# Designing a nanobody against a Ligilactobacillus glyoxalase family protein

The target is a glyoxalase family protein from Ligilactobacillus, or possibly one domain of it.

Target sequence: MRIEYVSLFVQDIQRSEMFYQKYFRAKEDWISTDKQSCLLKFSDDVRLELLKNAEPDPQRCARFAISVGGPEMIEALARAIENDGYECSQHLEKTKDGRYRAIVLDPDKNELELVEEN

The binder is a 118-residue nanobody with three binding loops, CDR1, CDR2 and CDR3.

Starting binder: QVQLQESGGGLVQPGGSLRLSCAASGSIFSLLESGWYRQVPGKERELVATISSAGRTFFADSARGRFTISRGNAKNTVYLQMNNLKPEDTAVYYCWSLFTGDEFILTWGQGTQVTVSS

Predicted starting complex, target first:
């Protein structure tokens, strides 16, 4: 068994697609004919589904981790995202297990942990 | 291959100014973010300043108000203007750039020594 994809509810499919394409190099794998859902593909065929929600619930923010590279890559990417007007809720720090991470928010306030690549 | 070359380091008295330059050469890539780190021997490297491709900036608390970061007209050179230098600013200064293309490429310069002493 494996996770096939994770789904996020978003206010604006295009806005979220552009965000994940620009900062995480996600590629559009598929989009529905009514454009209410979109499937993005990351490297190694990991997929993220975007579902348009007419009434998004800000209390239902998701959190997930993306491997982006070493600590310097994590910091550089988090700064690029923050400099473009998005929120960085946690700058680069070493966690209890000795690994580096940062946390940024996507356009819908979903939390993205930027973690080391192995 | 993109290479970064720092220049402008040297010896300066407390209260003095230096302008560091970081020139990119080699293959053309889309630039996402650039910045400066510094490192004192035996200590962890410290982020100093960043600049996005759109010109938005960030400064560490130790640099804010004294340093400015800018990009040259051709956008292949990044400058760090350092004013009111203090002995605590003594370090090796490294420029870096995050490029985007088929993949993210984080590139570093070789470093330039800045020494602030009387």
């Amino acid at each position: 068994m494996r996770i096939e994809y994770v789904s996020l509810f978003v206010q604006d499919i295009q806005r979220s697609e552009m965000f994940y394409q620009k900062y995480f190099r996600a590629k559009e794998d598929w989009i529905s004919t009514d454009k209410q859902s979109c499937l993005l593909k990351f490297s190694d065929d990991v997929r993220l589904e975007l579902l348009k929600n007419a009434e998004p619930d800000p209390q239902r923010c998701a959190r997930f981790a993306i491997s982006v590279g070493g600590p310097e890559m994590i910091e550089a990417l988090a700064r690029a995202i923050e400099n473009d007007g998005y929120e960085c809720s946690q700058h680069l720090e070493k966690t209890k297990d000795g690994r580096y991470r940062a946390i940024v928010l996507d356009p819908d306030k979903n939390e993205l942990e930027l973690v080391e690549e192995n | 291959q993109v290479q970064l070359q720092e220049s402008g380091g040297g010896l300066v008295q407390p209260g003095g100014s230096l302008r560091l330059s970081c020139a990119a050469s080699g293959s053309i890539f889309s630039l996402l973010e650039s910045g400066w780190y510094r490192q004192v021997p035996g200590k962890e490297r410290e982020l100093v300043a960043t600049i996005s491709s759109a010109g938005r900036t960030f400064f560490a608390d130790s640099a804010r108000g004294r340093f400015t970061i800018s990009r040259g007209n051709a956008k292949n050179t990044v400058y760090l203007q350092m004013n009111n230098l203090k002995p605590e600013d003594t370090a090796v200064y490294y420029c870096w750039s995050l490029f985007t293309g088929d993949e993210f490429i984080l590139t570093w310069g070789q470093g330039t020594q800045v020494t602030v002493s009387s």

The site on the target is mostly helical, taking in much of the stretch from Glu72 to Asp84 along with Lys22, Tyr23 and the loop residue Arg25. Residues are numbered sequentially along each chain, without antibody conventions.

All structures here are computed, and the effect of each replacement is judged from a predicted interface rather than measured. Each trial alters the best design so far, initially the starting binder, and is compared with it.

## The flanks of the site

Problem 1. What does Phe58→Tyr do in the binder's CDR2?

Solution. The prediction is essentially unchanged, and phenylalanine stays. Both rings rest against the target's Arg79, so the added hydroxyl appears to offer little. The binder's Arg56 loses its salt bridge to the target's Asp84 without evident cost, a hint that this charge pair is dispensable.

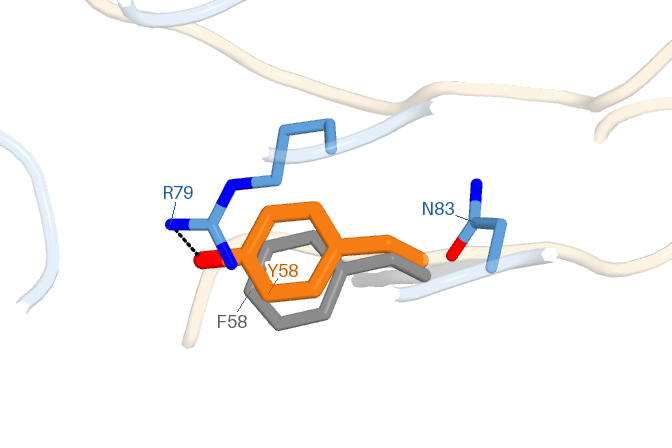
Phe58→Tyr beside the target's Arg79 and Asn83, with the old side chain gray, the new one orange and target residues blue. Only one of the repeated predictions is pictured each time, with dashes for its possible hydrogen bonds; the description keeps to bonds found in a majority of the models.

Problem 2. How does the binder fare with Asp102→Trp and Phe104→Tyr in CDR3?

Solution. It comes out behind in the prediction, and neither replacement is kept. Originally, Asp102 hydrogen-bonds through its backbone to the target's Arg25, while Phe104 lies against the target's Tyr23, Arg25, Met73 and Leu77. The variant cannot be placed reliably. A hydroxyl may be unwelcome in that largely nonpolar patch, or tryptophan may disturb the loop.

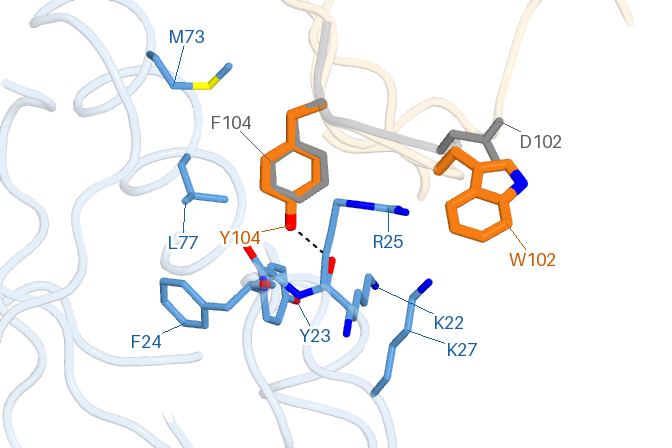
Asp102→Trp and Phe104→Tyr near the target's Tyr23, Arg25, Met73 and Leu77.

## CDR2 at the end of the helix

Problem 3. What follows from Ser52→Lys and Arg56→Lys in CDR2?

Solution. The predicted effect is strongly negative, so both are dropped. The binder's Ser52 only grazes the target's Asn83 and Asp84, while Arg56 lies against both and pairs with the aspartate's charge. Lysines might seem suited to an acidic neighbor, yet no dependable binding arrangement emerges. Possibly a long, charged chain cannot fit where the serine sits.

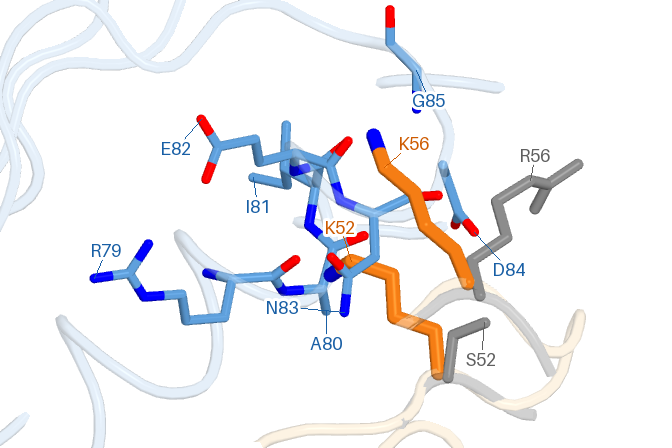
Ser52→Lys and Arg56→Lys, laid onto the earlier design's pose, near the target's Asn83 and Asp84.

Problem 4. What happens with Arg56→Asn in CDR2?

Solution. This variant comes out ahead in the prediction and becomes the best design so far. Arginine's salt bridge to the target's Asp84 is gone, but asparagine packs against the target's Asn83 and hydrogen-bonds to its backbone. The binder's Ser52 now hydrogen-bonds to Asp84, and its Glu33 gains contact with the target's Arg79. A short, neutral amide plausibly lets the loop settle against the helix end.

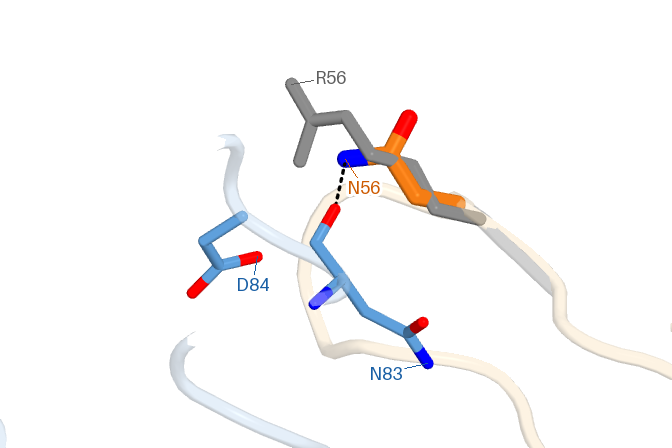
Arg56→Asn beside the target's Asn83 and Asp84.

Problem 5. How do Ser53→Tyr and Phe58→His affect CDR2?

Solution. Their predicted effect is negative, and both are discarded. Ser53 brushes the target's Lys22, whereas tyrosine finds no lasting partner. His58 keeps the packing on the target's Arg79 and adds a hydrogen bond, and the binder's Thr50 also meets that arginine. However, the binder's Glu33 loses Arg79 and its Ser52 loses the bond to the target's Asp84, which may outweigh the gains.

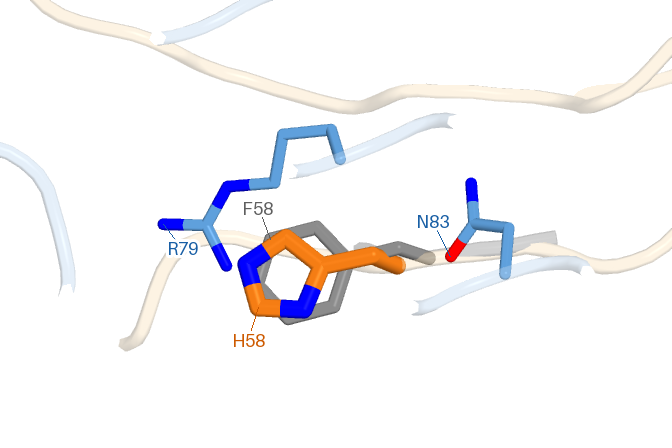
Phe58→His beside the target's Arg79 and Asn83.

## The loops around the rim

Problem 6. What is the effect of Gly101→Trp in CDR3?

Solution. The design falls behind in the prediction, so glycine remains. Either residue hydrogen-bonds through its backbone to the target's Arg25, and the large ring adds no contact. The contacts do not explain the decline, though the loop may rely on glycine's flexibility.

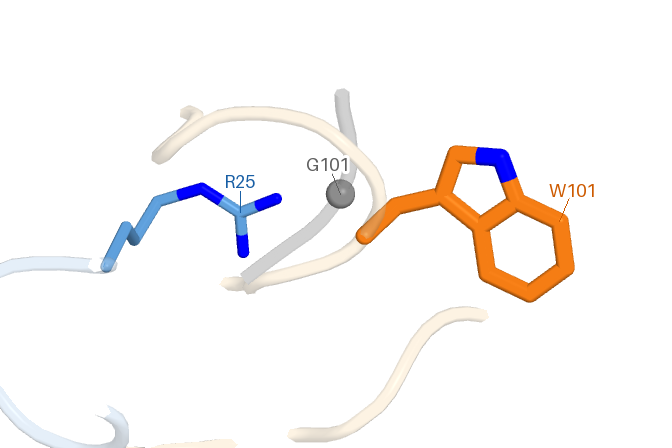
Gly101→Trp beside the target's Arg25.

Problem 7. What does Ala54→Ile do in CDR2?

Solution. The prediction hardly moves, and isoleucine is not adopted. Alanine only skims the target's Asp84, while the longer side chain packs against it. Nonpolar contact with a charged residue at the rim is probably worth little.

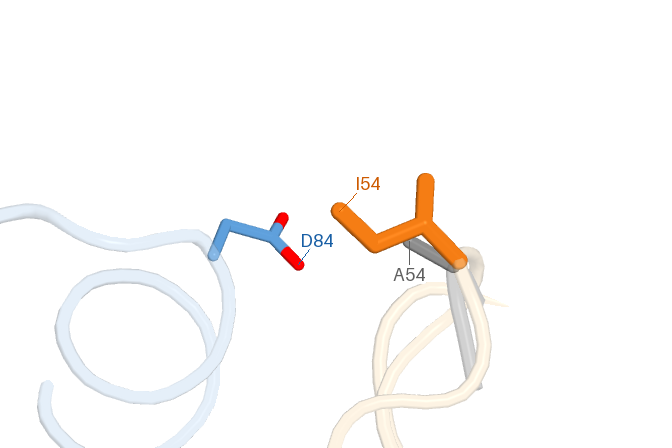
Ala54→Ile beside the target's Asp84.

Problem 8. How does Ala54→Asn fare at the same position?

Solution. It finishes about level in the prediction, so alanine stays. Asparagine lightly touches the target's Lys22 as well as Asp84, without hydrogen-bonding to either. With polar and nonpolar replacements both tolerated, this position seems to contribute little.

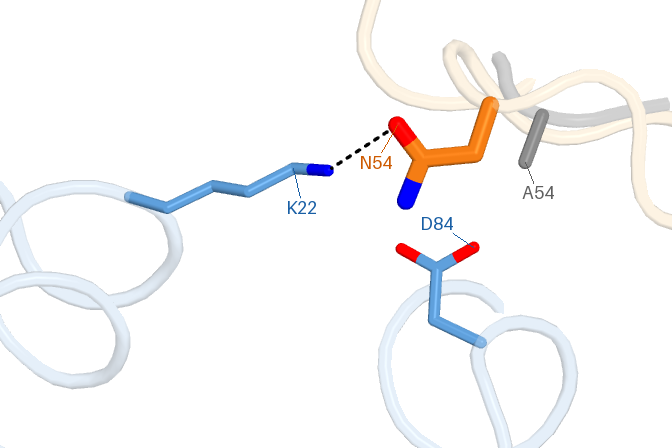
Ala54→Asn near the target's Lys22 and Asp84.

Problem 9. What comes of Thr57→Tyr in CDR2 with Leu106→Ser in CDR3?

Solution. The pair comes out far behind in the prediction and is set aside. The binder's Thr57 has only a glancing contact with the target's Asn83, but Leu106 covers the target's Glu72 and Met73. The variant's placement is too uncertain to read contacts from. Losing that nonpolar cover to a small polar serine is a plausible cause, although the tyrosine may contribute.

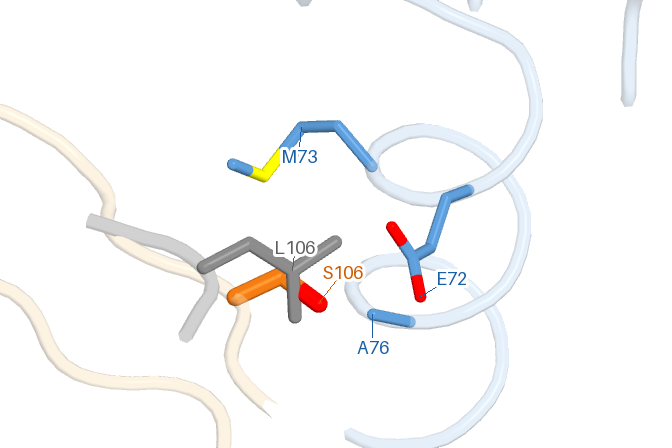
Leu106→Ser near the target's Glu72, Met73 and Ala76.

Problem 10. How does CDR2 respond to Ser53→Asp and Phe58→Arg?

Solution. The predicted effect is negative, and neither is retained. Asp53 turns serine's faint contact with the target's Lys22 into a salt bridge, but sits near the like-charged Asp84. Arg58 trades the ring's packing on the target's Arg79 for a salt bridge to its Glu82, and the binder's Glu33 also loses Arg79. Repulsion and lost packing may cost more than exposed charge pairs return.

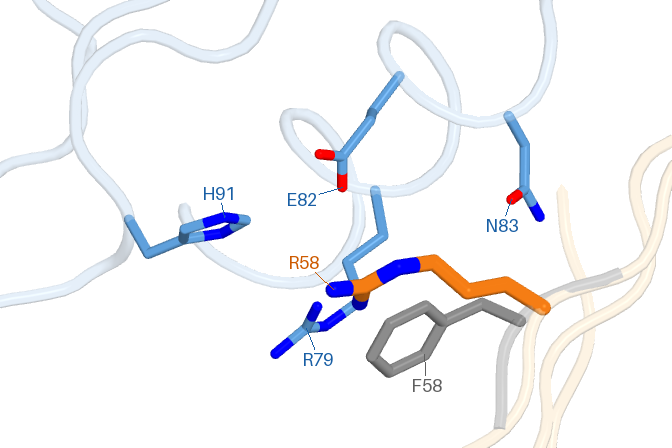
Phe58→Arg near the target's Arg79, Glu82 and Asn83.

## CDR1, CDR3 and the helix face

Problem 11. What results from Glu33→Leu in CDR1 with Leu98→Phe in CDR3?

Solution. The variant comes out far ahead in the prediction, and both replacements join the best design so far. Leu33 gives up glutamate's hydrogen bond to the target's Asn83 but still packs on Arg79, Ala80 and Asn83. Phe98 meets the same target residues as leucine did: Met73, Ala76 and Leu77. Removing a charge beside Ala80 and filling the nonpolar patch more fully could both help, and their shares cannot be separated.

The neighbors adjust too. The binder's Asn56 exchanges its earlier contacts with the target's Asn83 for a hydrogen bond from its own backbone, and also bonds to Asp84. The binder's Phe104 leaves the target's Tyr23 and reaches Val68.

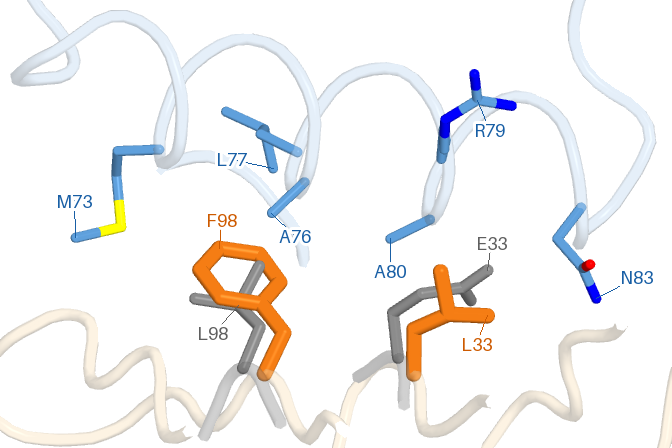
Glu33→Leu and Leu98→Phe against the target's Met73, Ala76, Leu77, Arg79, Ala80 and Asn83.

Problem 12. What does Ile105→Val do in CDR3?

Solution. It makes no appreciable predicted difference, and isoleucine stays. Although the binder's Phe104 and Leu106 both engage the target, neither residue tried between them does so consistently. Trimming a methyl group here presumably leaves the interface alone.

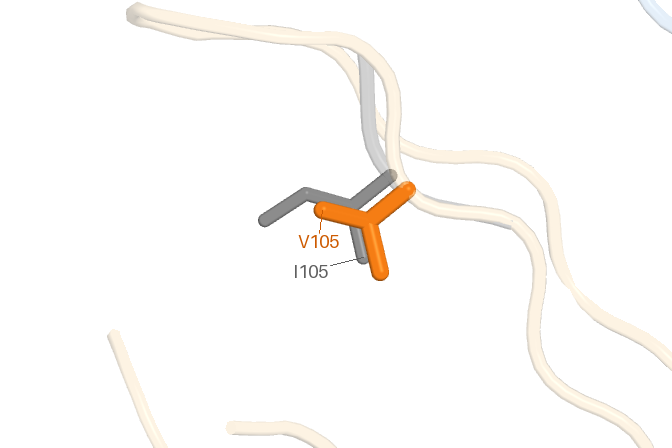
Ile105→Val, with no target residue close enough to be drawn.

Problem 13. What about Phe29→Tyr in CDR1?

Solution. The predicted effect is neutral, so the replacement is not kept. Neither ring holds a contact with the target. The binder's Phe104 slips away from the target's Val68, suggesting that this contact matters little by itself.

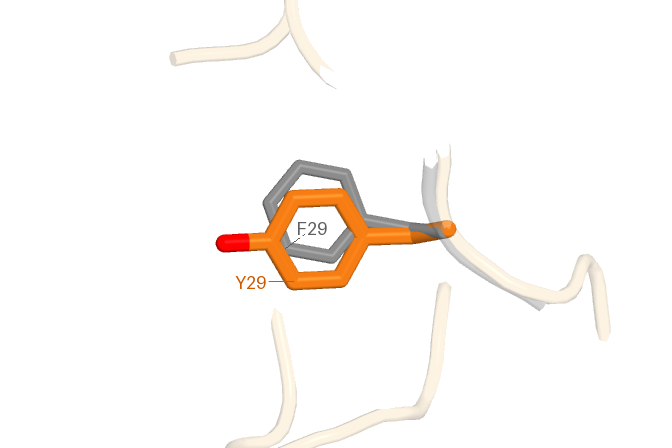
Phe29→Tyr, with no target residue within drawing range.

Problem 14. How do Leu32→Phe in CDR1 and Trp96→Phe in CDR3 fare together?

Solution. They fall far behind in the prediction and are dropped. Phe32 keeps leucine's contacts with the target's Lys22 and Tyr23 and adds Ala80. Phe96, however, no longer reaches the target's Ala76, which tryptophan covered. The binder's Asn56 loses its bond to the target's Asp84, and its Phe104 loses Val68. The smaller ring may leave a gap over the alanine, but it is not tested alone.

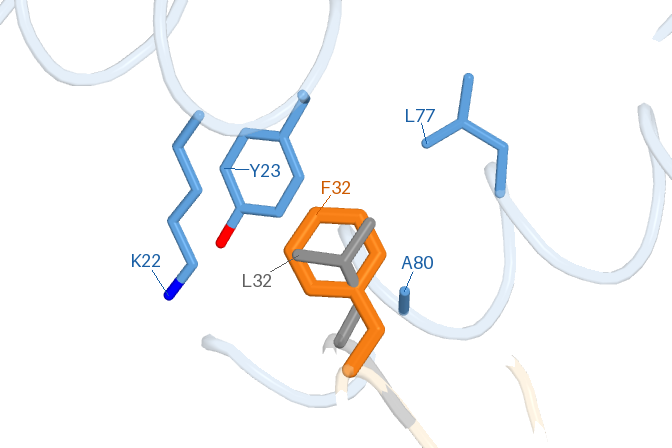
Leu32→Phe near the target's Lys22, Tyr23, Leu77 and Ala80.

## The helix and its borders

Problem 15. What is the outcome of Asn56→His in CDR2 with Gly101→Trp in CDR3?

Solution. The predicted effect is negative, and the best design so far stands. His56 retains the backbone bond to the target's Asn83 and packs on Asn83 and Asp84, but loses the hydrogen bond to Asp84. Trp101 preserves the backbone bond to the target's Arg25. The binder's Leu32 and Thr100 gain contacts with the target's Ala80 and Arg25 respectively, while framework Trp108 loses its hydrogen bond to the target's Glu72. Since Gly101→Trp was unfavorable alone, histidine need not be responsible.

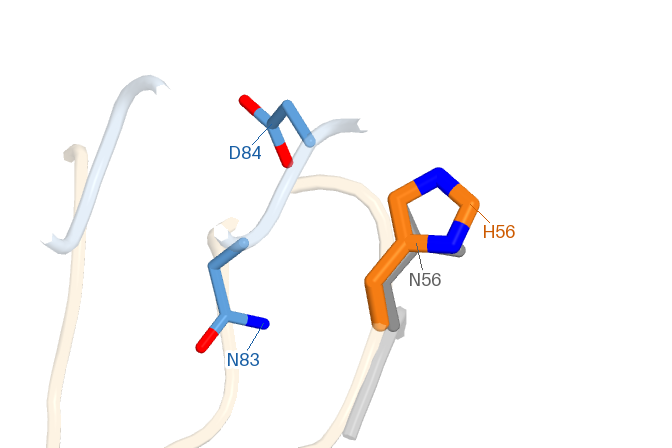
Asn56→His beside the target's Asn83 and Asp84.

Problem 16. What happens when CDR3 receives Phe98→Trp and Leu106→Thr?

Solution. The prediction puts this variant far behind, so neither carries forward. Phe98 sits on the target's Met73, Ala76 and Leu77, and Leu106 on its Glu72 and Met73. After the replacements, no convincing docked position is found. Tryptophan may overfill the patch, or threonine may cover too little. The latter would agree with the trial containing Leu106→Ser, though both involve a second replacement.

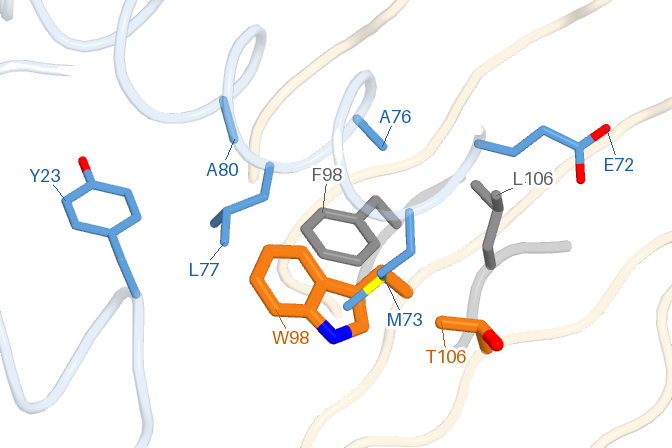
Phe98→Trp and Leu106→Thr near the target's Glu72, Met73, Ala76 and Leu77.

Problem 17. What do Leu32→Phe in CDR1 and Phe58→Leu in CDR2 do?

Solution. Together they come out behind in the prediction and are not retained. Phe32 contacts the target's Lys22 and Tyr23, as leucine does. Phe58 by now only brushes the target's Asn83, whereas Leu58 packs on Glu82 and Asn83. The binder's Leu106 gains the target's Ala76, but its Phe104 loses Val68, and its Ser52 and Asn56 both lose their hydrogen bonds to the target's Asp84. Extra packing apparently fails to compensate for that polar anchor.

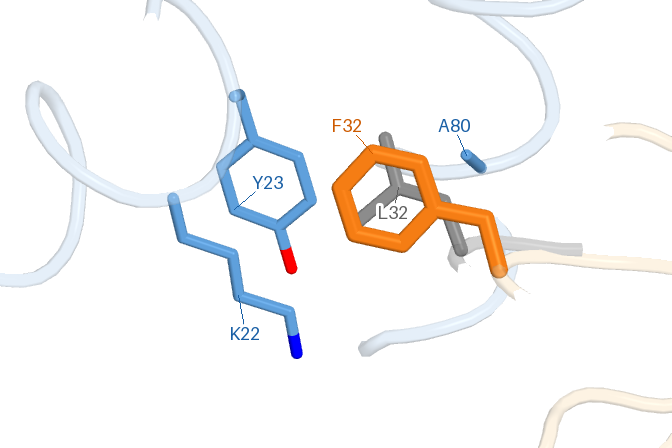
Leu32→Phe near the target's Lys22, Tyr23 and Ala80.

Problem 18. How does the design respond to Phe58→Tyr in CDR2 and Asp102→Lys in CDR3?

Solution. The prediction stays about even, and neither is adopted. Either ring at position 58 just grazes the target's Asn83. Lys102 keeps aspartate's backbone hydrogen bond to the target's Arg25, which probably explains why reversing the side chain's charge is tolerated.

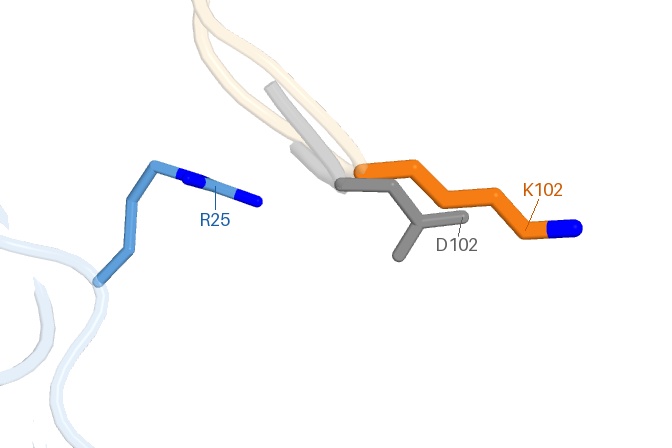
Asp102→Lys beside the target's Arg25.

## What the target wants from a binder

The best design overall carries Glu33→Leu, Arg56→Asn and Leu98→Phe. It comes out far ahead of the starting binder in the prediction, although its modelled interface is only moderately confident.

Final binder: QVQLQESGGGLVQPGGSLRLSCAASGSIFSLLLSGWYRQVPGKERELVATISSAGNTFFADSARGRFTISRGNAKNTVYLQMNNLKPEDTAVYYCWSFFTGDEFILTWGQGTQVTVSS

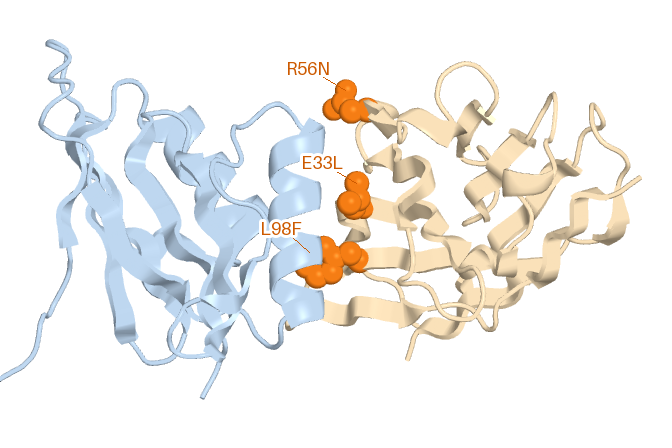
The final complex, with the target pale blue, the binder pale orange and side chains that differ from the start as orange spheres.

The predictions favor nonpolar cover along the target's helix. The binder's Trp96, Phe98, Phe104 and Leu106 cover the target's Met73, Ala76 and Leu77, while its Leu33 lies over Arg79, Ala80 and Asn83. Beside them, the binder's Leu32 meets the target's Lys22 and Tyr23.

At the helix end, they favor short, neutral hydrogen-bonding residues, with the binder's Thr50, Ser52 and Asn56 engaging the target's Asn83 and Asp84. At the other end, framework Arg45 and Trp108 hold the target's Glu72. The target's Arg25 is met by the binder's backbone at positions 101 and 102, with glycine preferred over tryptophan at 101.

Binder positions 29, 54 and 105 tolerate the replacements tried, and 58 accepts either phenylalanine or tyrosine. The predictions argue against shrinking 96 or 106, enlarging 32, going beyond phenylalanine at 98 or 104, and adding charges to CDR2, though each of these cautions rests on paired replacements.